Scientist: A tryptophan sits on one of the target's helices, in a site rich in arginine and lysine. The target is a 2'-phosphotransferase from Neoptera, possibly just one domain of it, and the binder is a two-helix miniprotein of 64 residues.

Target: MSTNDVFLSKTLSWLLRHSAATEGLSLTPEGFAPVSEVLNHRQLRGKFTVEDIQRIVESNNKQRFFLRQNGAILEIRANQGHSMQVTELELASYLNDPNVDVVHGTFFRNLDAIKRIGLSRMSRNHIHFTRDLALIRKNVQVLIYIDVAKALSDGIKFYMSSNGVILSPGNEKGILEPKYFWKIVKR

Starting binder: MTIELTDDELLVVLKILEVRLKETIDYEHDKLYKGKSSEEDNKIFDMAEDMLDIVQDKIYDLEN

This is the structural model for those sequences.
Amino acid sequence: MSTNDVFLSKTLSWLLRHSAATEGLSLTPEGFAPVSEVLNHRQLRGKFTVEDIQRIVESNNKQRFFLRQNGAILEIRANQGHSMQVTELELASYLNDPNVDVVHGTFFRNLDAIKRIGLSRMSRNHIHFTRDLALIRKNVQVLIYIDVAKALSDGIKFYMSSNGVILSPGNEKGILEPKYFWKIVKR
Amino acid sequence: MTIELTDDELLVVLKILEVRLKETIDYEHDKLYKGKSSEEDNKIFDMAEDMLDIVQDKIYDLEN
């Protein structure tokens, strides 16, 4: 990777993962920014092209970034974890069936905050759920069942993998609000 | 032999690490922007990015 490619790659990571808010970059709930806006950032402006971005994304053996076309707008996101590219491929299908169980497992220590604020993706791209209780971590103490019909009708997106993992970016703040919790079960 | 921490203790440690890793990334990026990064600095940046990702995943798991 060239010196210019090293600069571009690390600046992209810094901008998209850590500094978007402070640098005035607007991210979608899923973590995407327009490539044109990124290339116009003060540290990158006039130095790089869309082809440079595409090359960095395609050549990165750790799959640190993901490009998507949203209508006429090419968008970029920083991925999370070394296996994020596999997860993104598995999430090709939207969850549109409101009758599918969507369950979040958690601990008693988190429950009061979750009931007050909701489920937050925090610094991650998505909030994690499952349709299959066997996938829930064995030490989980509490199950939160989601009112999928209400969430879908309010525009909350859910993505489902073939292995039963369900992901949602939440609302515009990265949160799935408590009004969508229809059953809470202690186990 | 391992060190055993409660979930609350682990969360404290991870949040301290998260802050320090972010500071390292900002420091190394500033050097990169100013054209002062060495090859070793670039490796530190990459390692801090990878470690921060692991730390943030664990914080998510503990707080959700």

Colleague: That tryptophan is the target's W14. Every structure and effect here is predicted, and none rests on measurement. Each mutant carries swaps in the binder and is compared with the parent sequence, the best design up to that point.

Scientist: Could I25V+I54H+Q56K+E63M boost affinity for the target?

Colleague: Yes, it is predicted to, and this becomes the parent sequence. On helix 2, K56 gains a hydrogen bond to the target's H18, though it loses glutamine's bond to R124 and puts a positive charge near that arginine. V25, on helix 1, leaves the target's H18, which the binder's K22 now touches. M63 lies against the target's M122, as glutamate did, and H54 makes no lasting contact. No single swap can claim the gain.

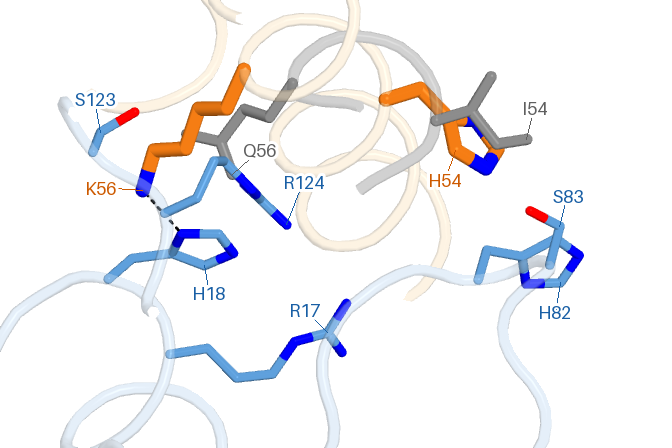
Q56K and I54H with target R17, H18, S123 and R124, showing old side chains in gray, new ones in orange and target residues in blue. In every panel, a dashed line is a polar contact in that particular model; only those that persist from model to model count as bonds in the text.

Scientist: Good or bad for binding: H29V+Y33W?

Colleague: Good, by prediction, and both swaps carry forward. On helix 1, tyrosine 33 touched the target's F7 and Q43. Tryptophan also reaches T11 and W14, and hydrogen-bonds to T11. V29 stays against W14 but gives up histidine's contacts with T11 and Q43. The small valine may make room for the larger ring to cover this partly aromatic patch.

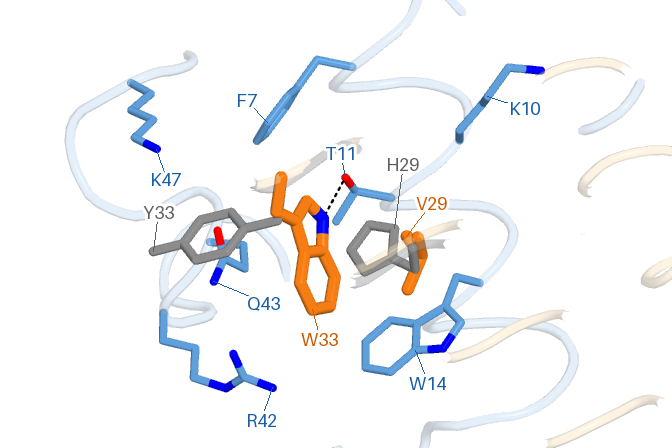
Y33W and H29V with target F7, T11, W14 and Q43.

Scientist: If we make L52Y+K56G, do we lose affinity?

Colleague: No, predicted affinity holds, and the parent sequence stays. Tyrosine rests against the target's H18, as leucine did. Glycine loses lysine's contacts with H18 and R124, while the binder's E49 picks up a hydrogen bond to H18. So K56 seems dispensable, at least alongside Y52.

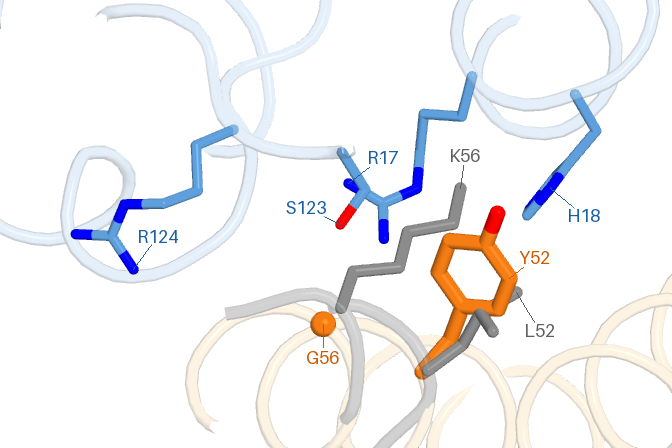
K56G and L52Y with target R17, H18, S123 and R124.

Scientist: True or false: with D46Q+D53L, the binder no longer binds as well as the parent sequence.

Colleague: True, it is predicted to bind less well. On helix 2, D53 forms salt bridges with the target's R17 and R124 and a hydrogen bond to the G81 backbone. Leucine fills space there but offers neither. Q46 reduces a salt bridge with the target's K10 to a hydrogen bond. Removing negative charge from opposite this basic surface probably explains the drop.

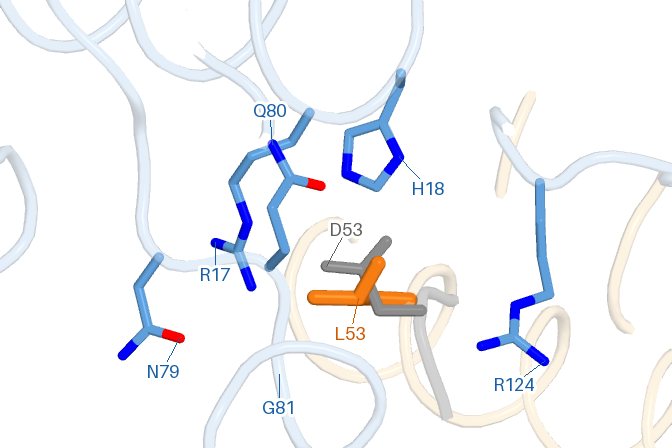
D53L with target R17, Q80, G81 and R124.

Scientist: Could E49D+L52V strengthen binding?

Colleague: No, modelled binding stays level, so neither swap is kept. Like glutamate, the shorter D49 hydrogen-bonds to the target's S13 and pairs with R17. It loses the bond to the W14 backbone but engages H18 and R64. Valine still touches H18. Keeping the charge may matter more here than keeping the length.

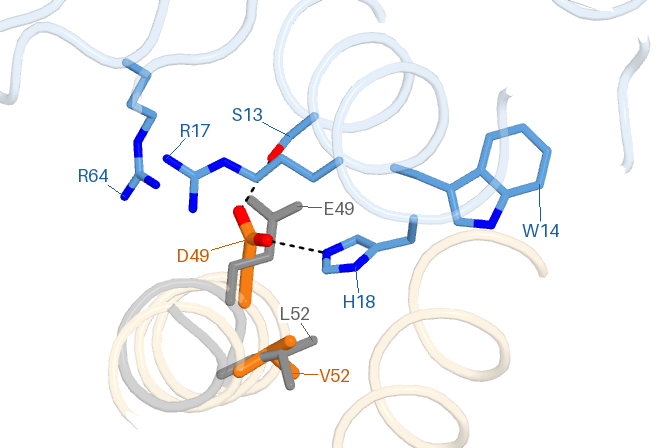
E49D and L52V with target S13, R17, H18 and R64.

Scientist: Is D26E+E49R good or bad for binding?

Colleague: Very bad, the prediction says. R49 replaces the salt bridge to the target's R17 with a positive charge close to R17 and R64, and the bond to S13 goes. E26 keeps aspartate's hydrogen bond to the target's W14 and adds one to S19, so charge reversal at 49 is the likelier cause.

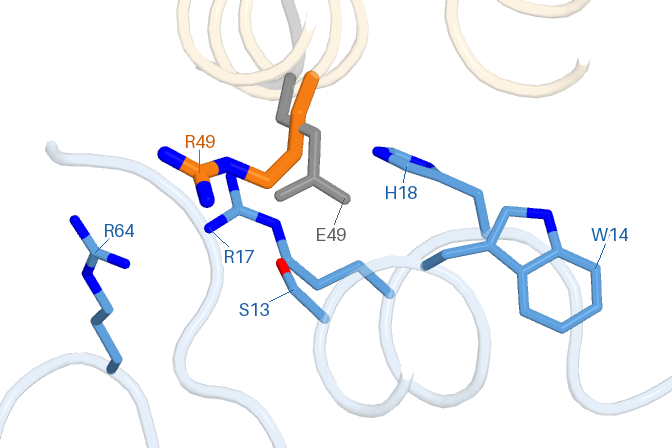
E49R with target S13, R17, H18 and R64.

Scientist: Do we lose affinity with V29H+W33Y+D61E+N64Q?

Colleague: Yes, predicted affinity falls. Positions 29 and 33 revert to the starting pair, and tyrosine lacks tryptophan's contacts with the target's T11 and W14. At the binder's C-terminus, E61 and Q64 lose their backbone hydrogen bonds to the target's R137. Undoing the earlier gain could be enough to explain it.

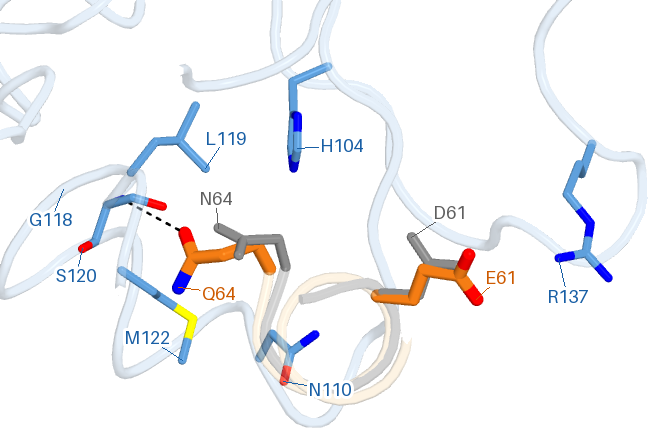
N64Q and D61E with target H104, S120, M122 and R137.

Scientist: True or false: W33F+F45M+K56E+M63Q binds less well than the parent sequence.

Colleague: True, as modelled. F33 touches the same target residues as tryptophan but has no ring NH to bond with T11. M45 loses phenylalanine's contact with the target's W14, and the binder's D26 lets go of W14 too. E56 trades the target's H18 for a salt bridge with R124, and Q63 stays against M122. A looser hold around W14 may outweigh the new charge pair.

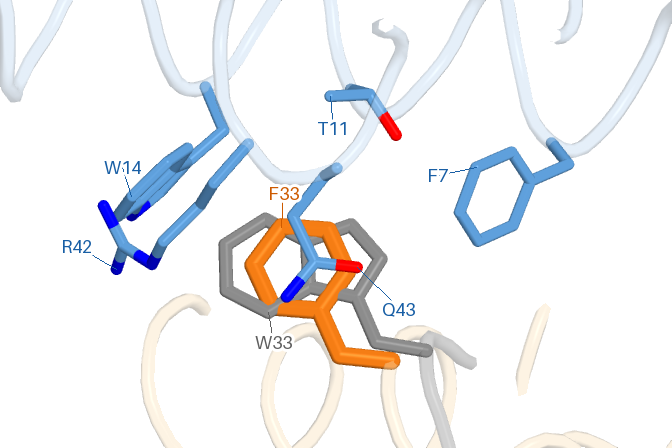
W33F with target F7, T11, W14 and Q43.

Scientist: Could V25K+E49K+Y60Q+N64T raise affinity?

Colleague: No, predicted affinity drops sharply. The mutant has no reliable placement on the target, so its contacts can't be read. In the parent sequence, E49 pairs with the target's R17, while Y60 lies against R121, M122 and R124. Reversing that charge and removing that ring are plausible causes.

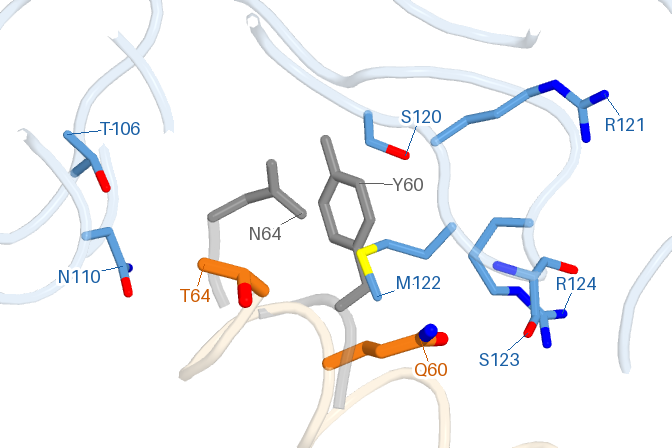
N64T and Y60Q, laid onto the parent sequence's pose, with target S120, R121, M122 and R124.

Scientist: Good or bad: D8M+W33Y+E49Q+D57E?

Colleague: Bad for predicted binding. Q49 keeps the hydrogen bond to the target's S13 but, being neutral, cannot form a salt bridge with R17. E57 remains acidic yet loses aspartate's bridge to the target's R124, and Y33 no longer reaches W14. Position 8 only grazes the target's R109 either way. Several losses may be adding up.

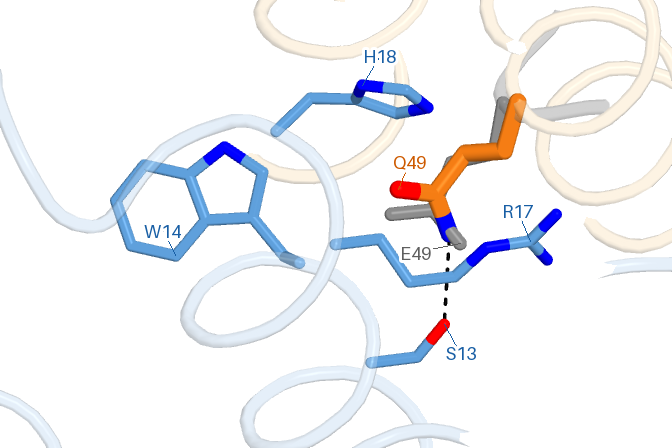
E49Q with target S13, W14, R17 and H18.

Scientist: If we make W33Y+E49D+D57Q+N64Q, does affinity suffer?

Colleague: Yes, it is expected to fall. D49 retains the salt bridge with the target's R17 and was tolerated earlier, which points to the other swaps. Y33 again misses the target's W14, Q57 has a hydrogen bond to R124 in place of a salt bridge, and Q64 loses its backbone bond to R137.

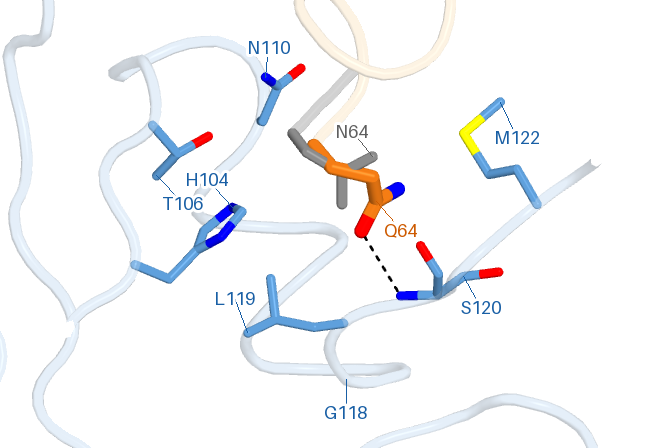
N64Q with target H104, T106, S120 and M122.

Scientist: True or false: W33S+D53H weakens binding.

Colleague: True, and the predicted loss is large. Serine keeps the target's F7 and hydrogen-bonds to Q43, but is too small to cover T11 and W14. H53 hydrogen-bonds to the target's R17 and the G81 backbone, without aspartate's salt bridges to R17 and R124. Each helix seems to lose an anchor, though their shares can't be separated.

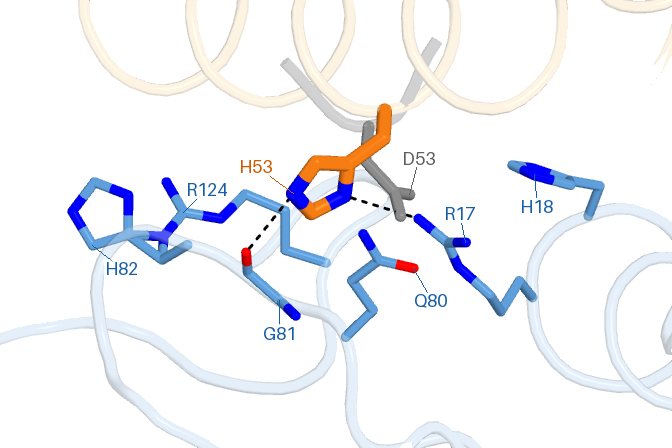
D53H with target R17, Q80, G81 and R124.

Scientist: Could V25M+F45Q tighten binding?

Colleague: No, computed binding stays level, and the parent sequence stands. Methionine lies against the target's W14 and H18, where valine only brushed W14. Q45 gives up W14 but stays beside the target's K10 and hydrogen-bonds to its backbone. The gain and loss may cancel, or neither may matter much.

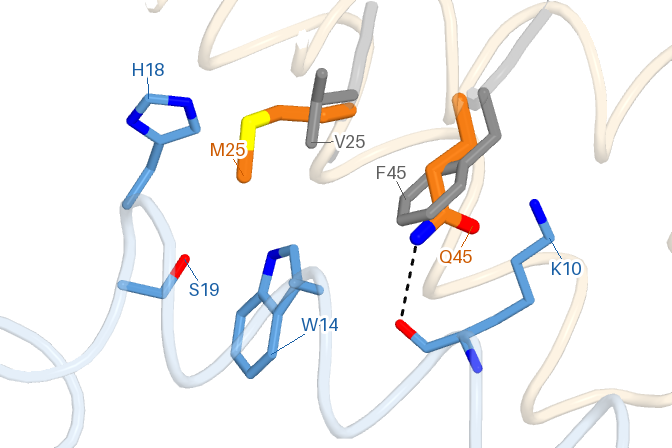
F45Q and V25M with target K10, W14 and H18.

Scientist: Good or bad for binding: V29H+E49F+K56Q+N64Q?

Colleague: Very bad, by prediction. F49 sits against the target's S13, W14 and R17, but has none of glutamate's hydrogen bonds or charge. H29 returns to the target's T11 while the binder's W33 loses it, suggesting the rings compete. Q56 exchanges the target's H18 for a bond to R124, and Q64 loses R137. A nonpolar ring at 49 is my main suspect.

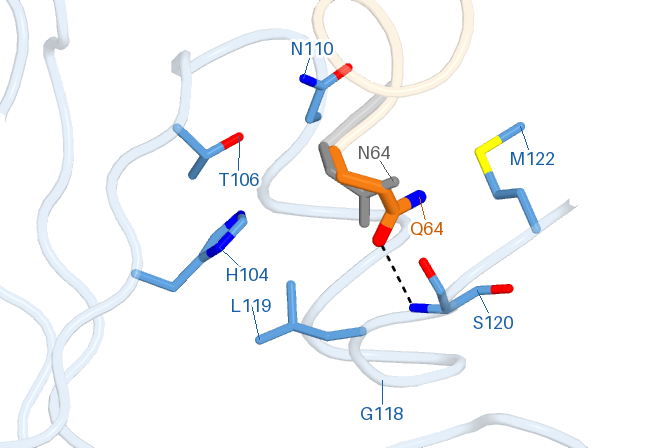
N64Q with target H104, T106, S120 and M122.

Scientist: Does making K56E+Y60R cost affinity?

Colleague: Yes, modelled affinity declines. Near the end of helix 2, Y60 lies along the target's R121, M122 and R124 and hydrogen-bonds to the H128 backbone. Arginine keeps only R124, where like charges meet. E56 merely skims the target's S123, with no salt bridge this time. Since glycine was tolerated at 56, losing the tyrosine probably matters more.

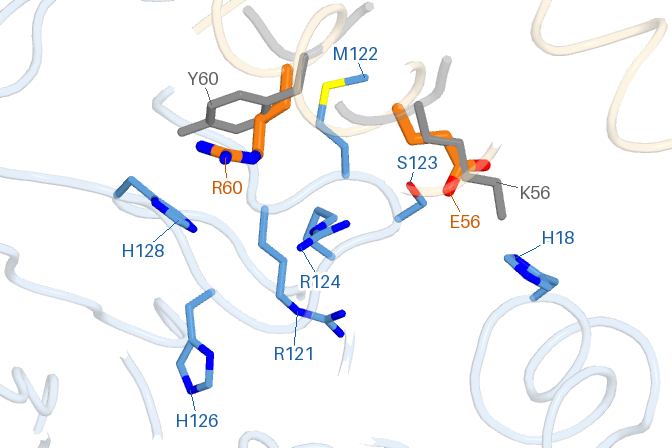
Y60R and K56E with target R121, M122, R124 and H128.

Scientist: True or false: with L32A+D46L+E49Y+D61Y, the binder falls short of the parent sequence.

Colleague: True, it is predicted to bind far less well, and it shifts on the target. L46 and Y49 lose the salt bridges to the target's K10 and R17, although tyrosine hydrogen-bonds to H18. A32 hardly reaches the target's F7 and K10, where leucine rested, and Y61 loses R137. Again, removing acids from this basic face probably contributes.

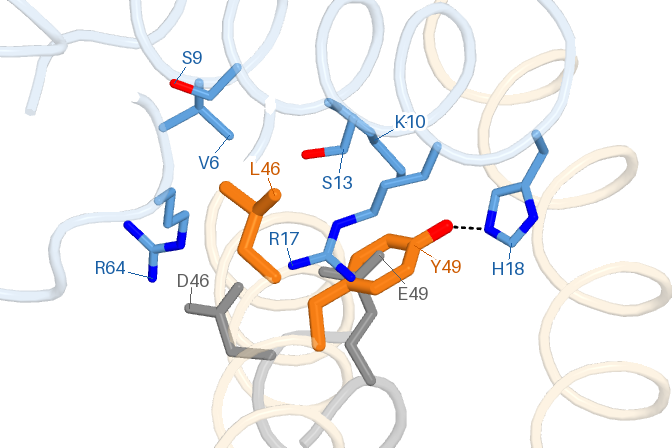
E49Y and D46L with target K10, S13, R17 and R64.

Scientist: Which design comes out best overall?

Colleague: The one carrying I25V+H29V+Y33W+I54H+Q56K+E63M. It is predicted to bind far better than the start, with a confidently modelled interface.

Final binder: MTIELTDDELLVVLKILEVRLKETVDYEVDKLWKGKSSEEDNKIFDMAEDMLDHVKDKIYDLMN

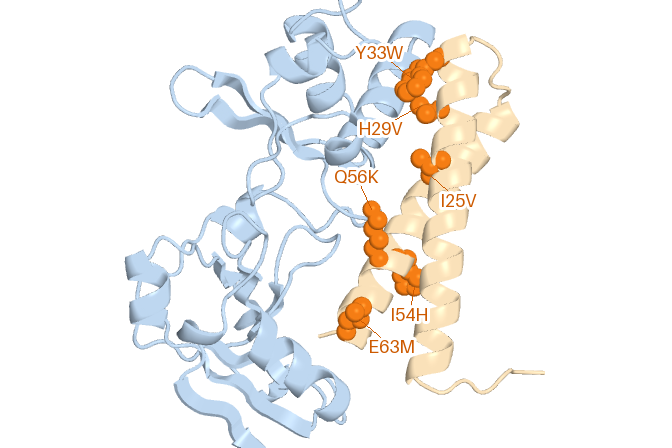
The final complex, with the target pale blue, the binder pale orange and side chains that differ from the start as orange spheres.

Scientist: So what does this target want from a binder?

Colleague: The swaps all come in groups, so single-position lessons are inferences. On binder helix 1, the predictions favor tryptophan at 33 beside a small valine at 29, covering the target's F7, T11 and W14. On helix 2, they favor acids: glutamate or aspartate at 49 for the target's R17, aspartate at 53 for R17 and R124, and probably aspartates at 46 and 57 for K10 and R124. Tyrosine at 60 suits the target's loop around M122.

Binder positions 25, 45, 52 and 56 look more forgiving. The predictions weigh against shrinking W33, neutralizing D53, replacing Y60 with arginine and, most consistently, putting a positive or aromatic side chain at 49.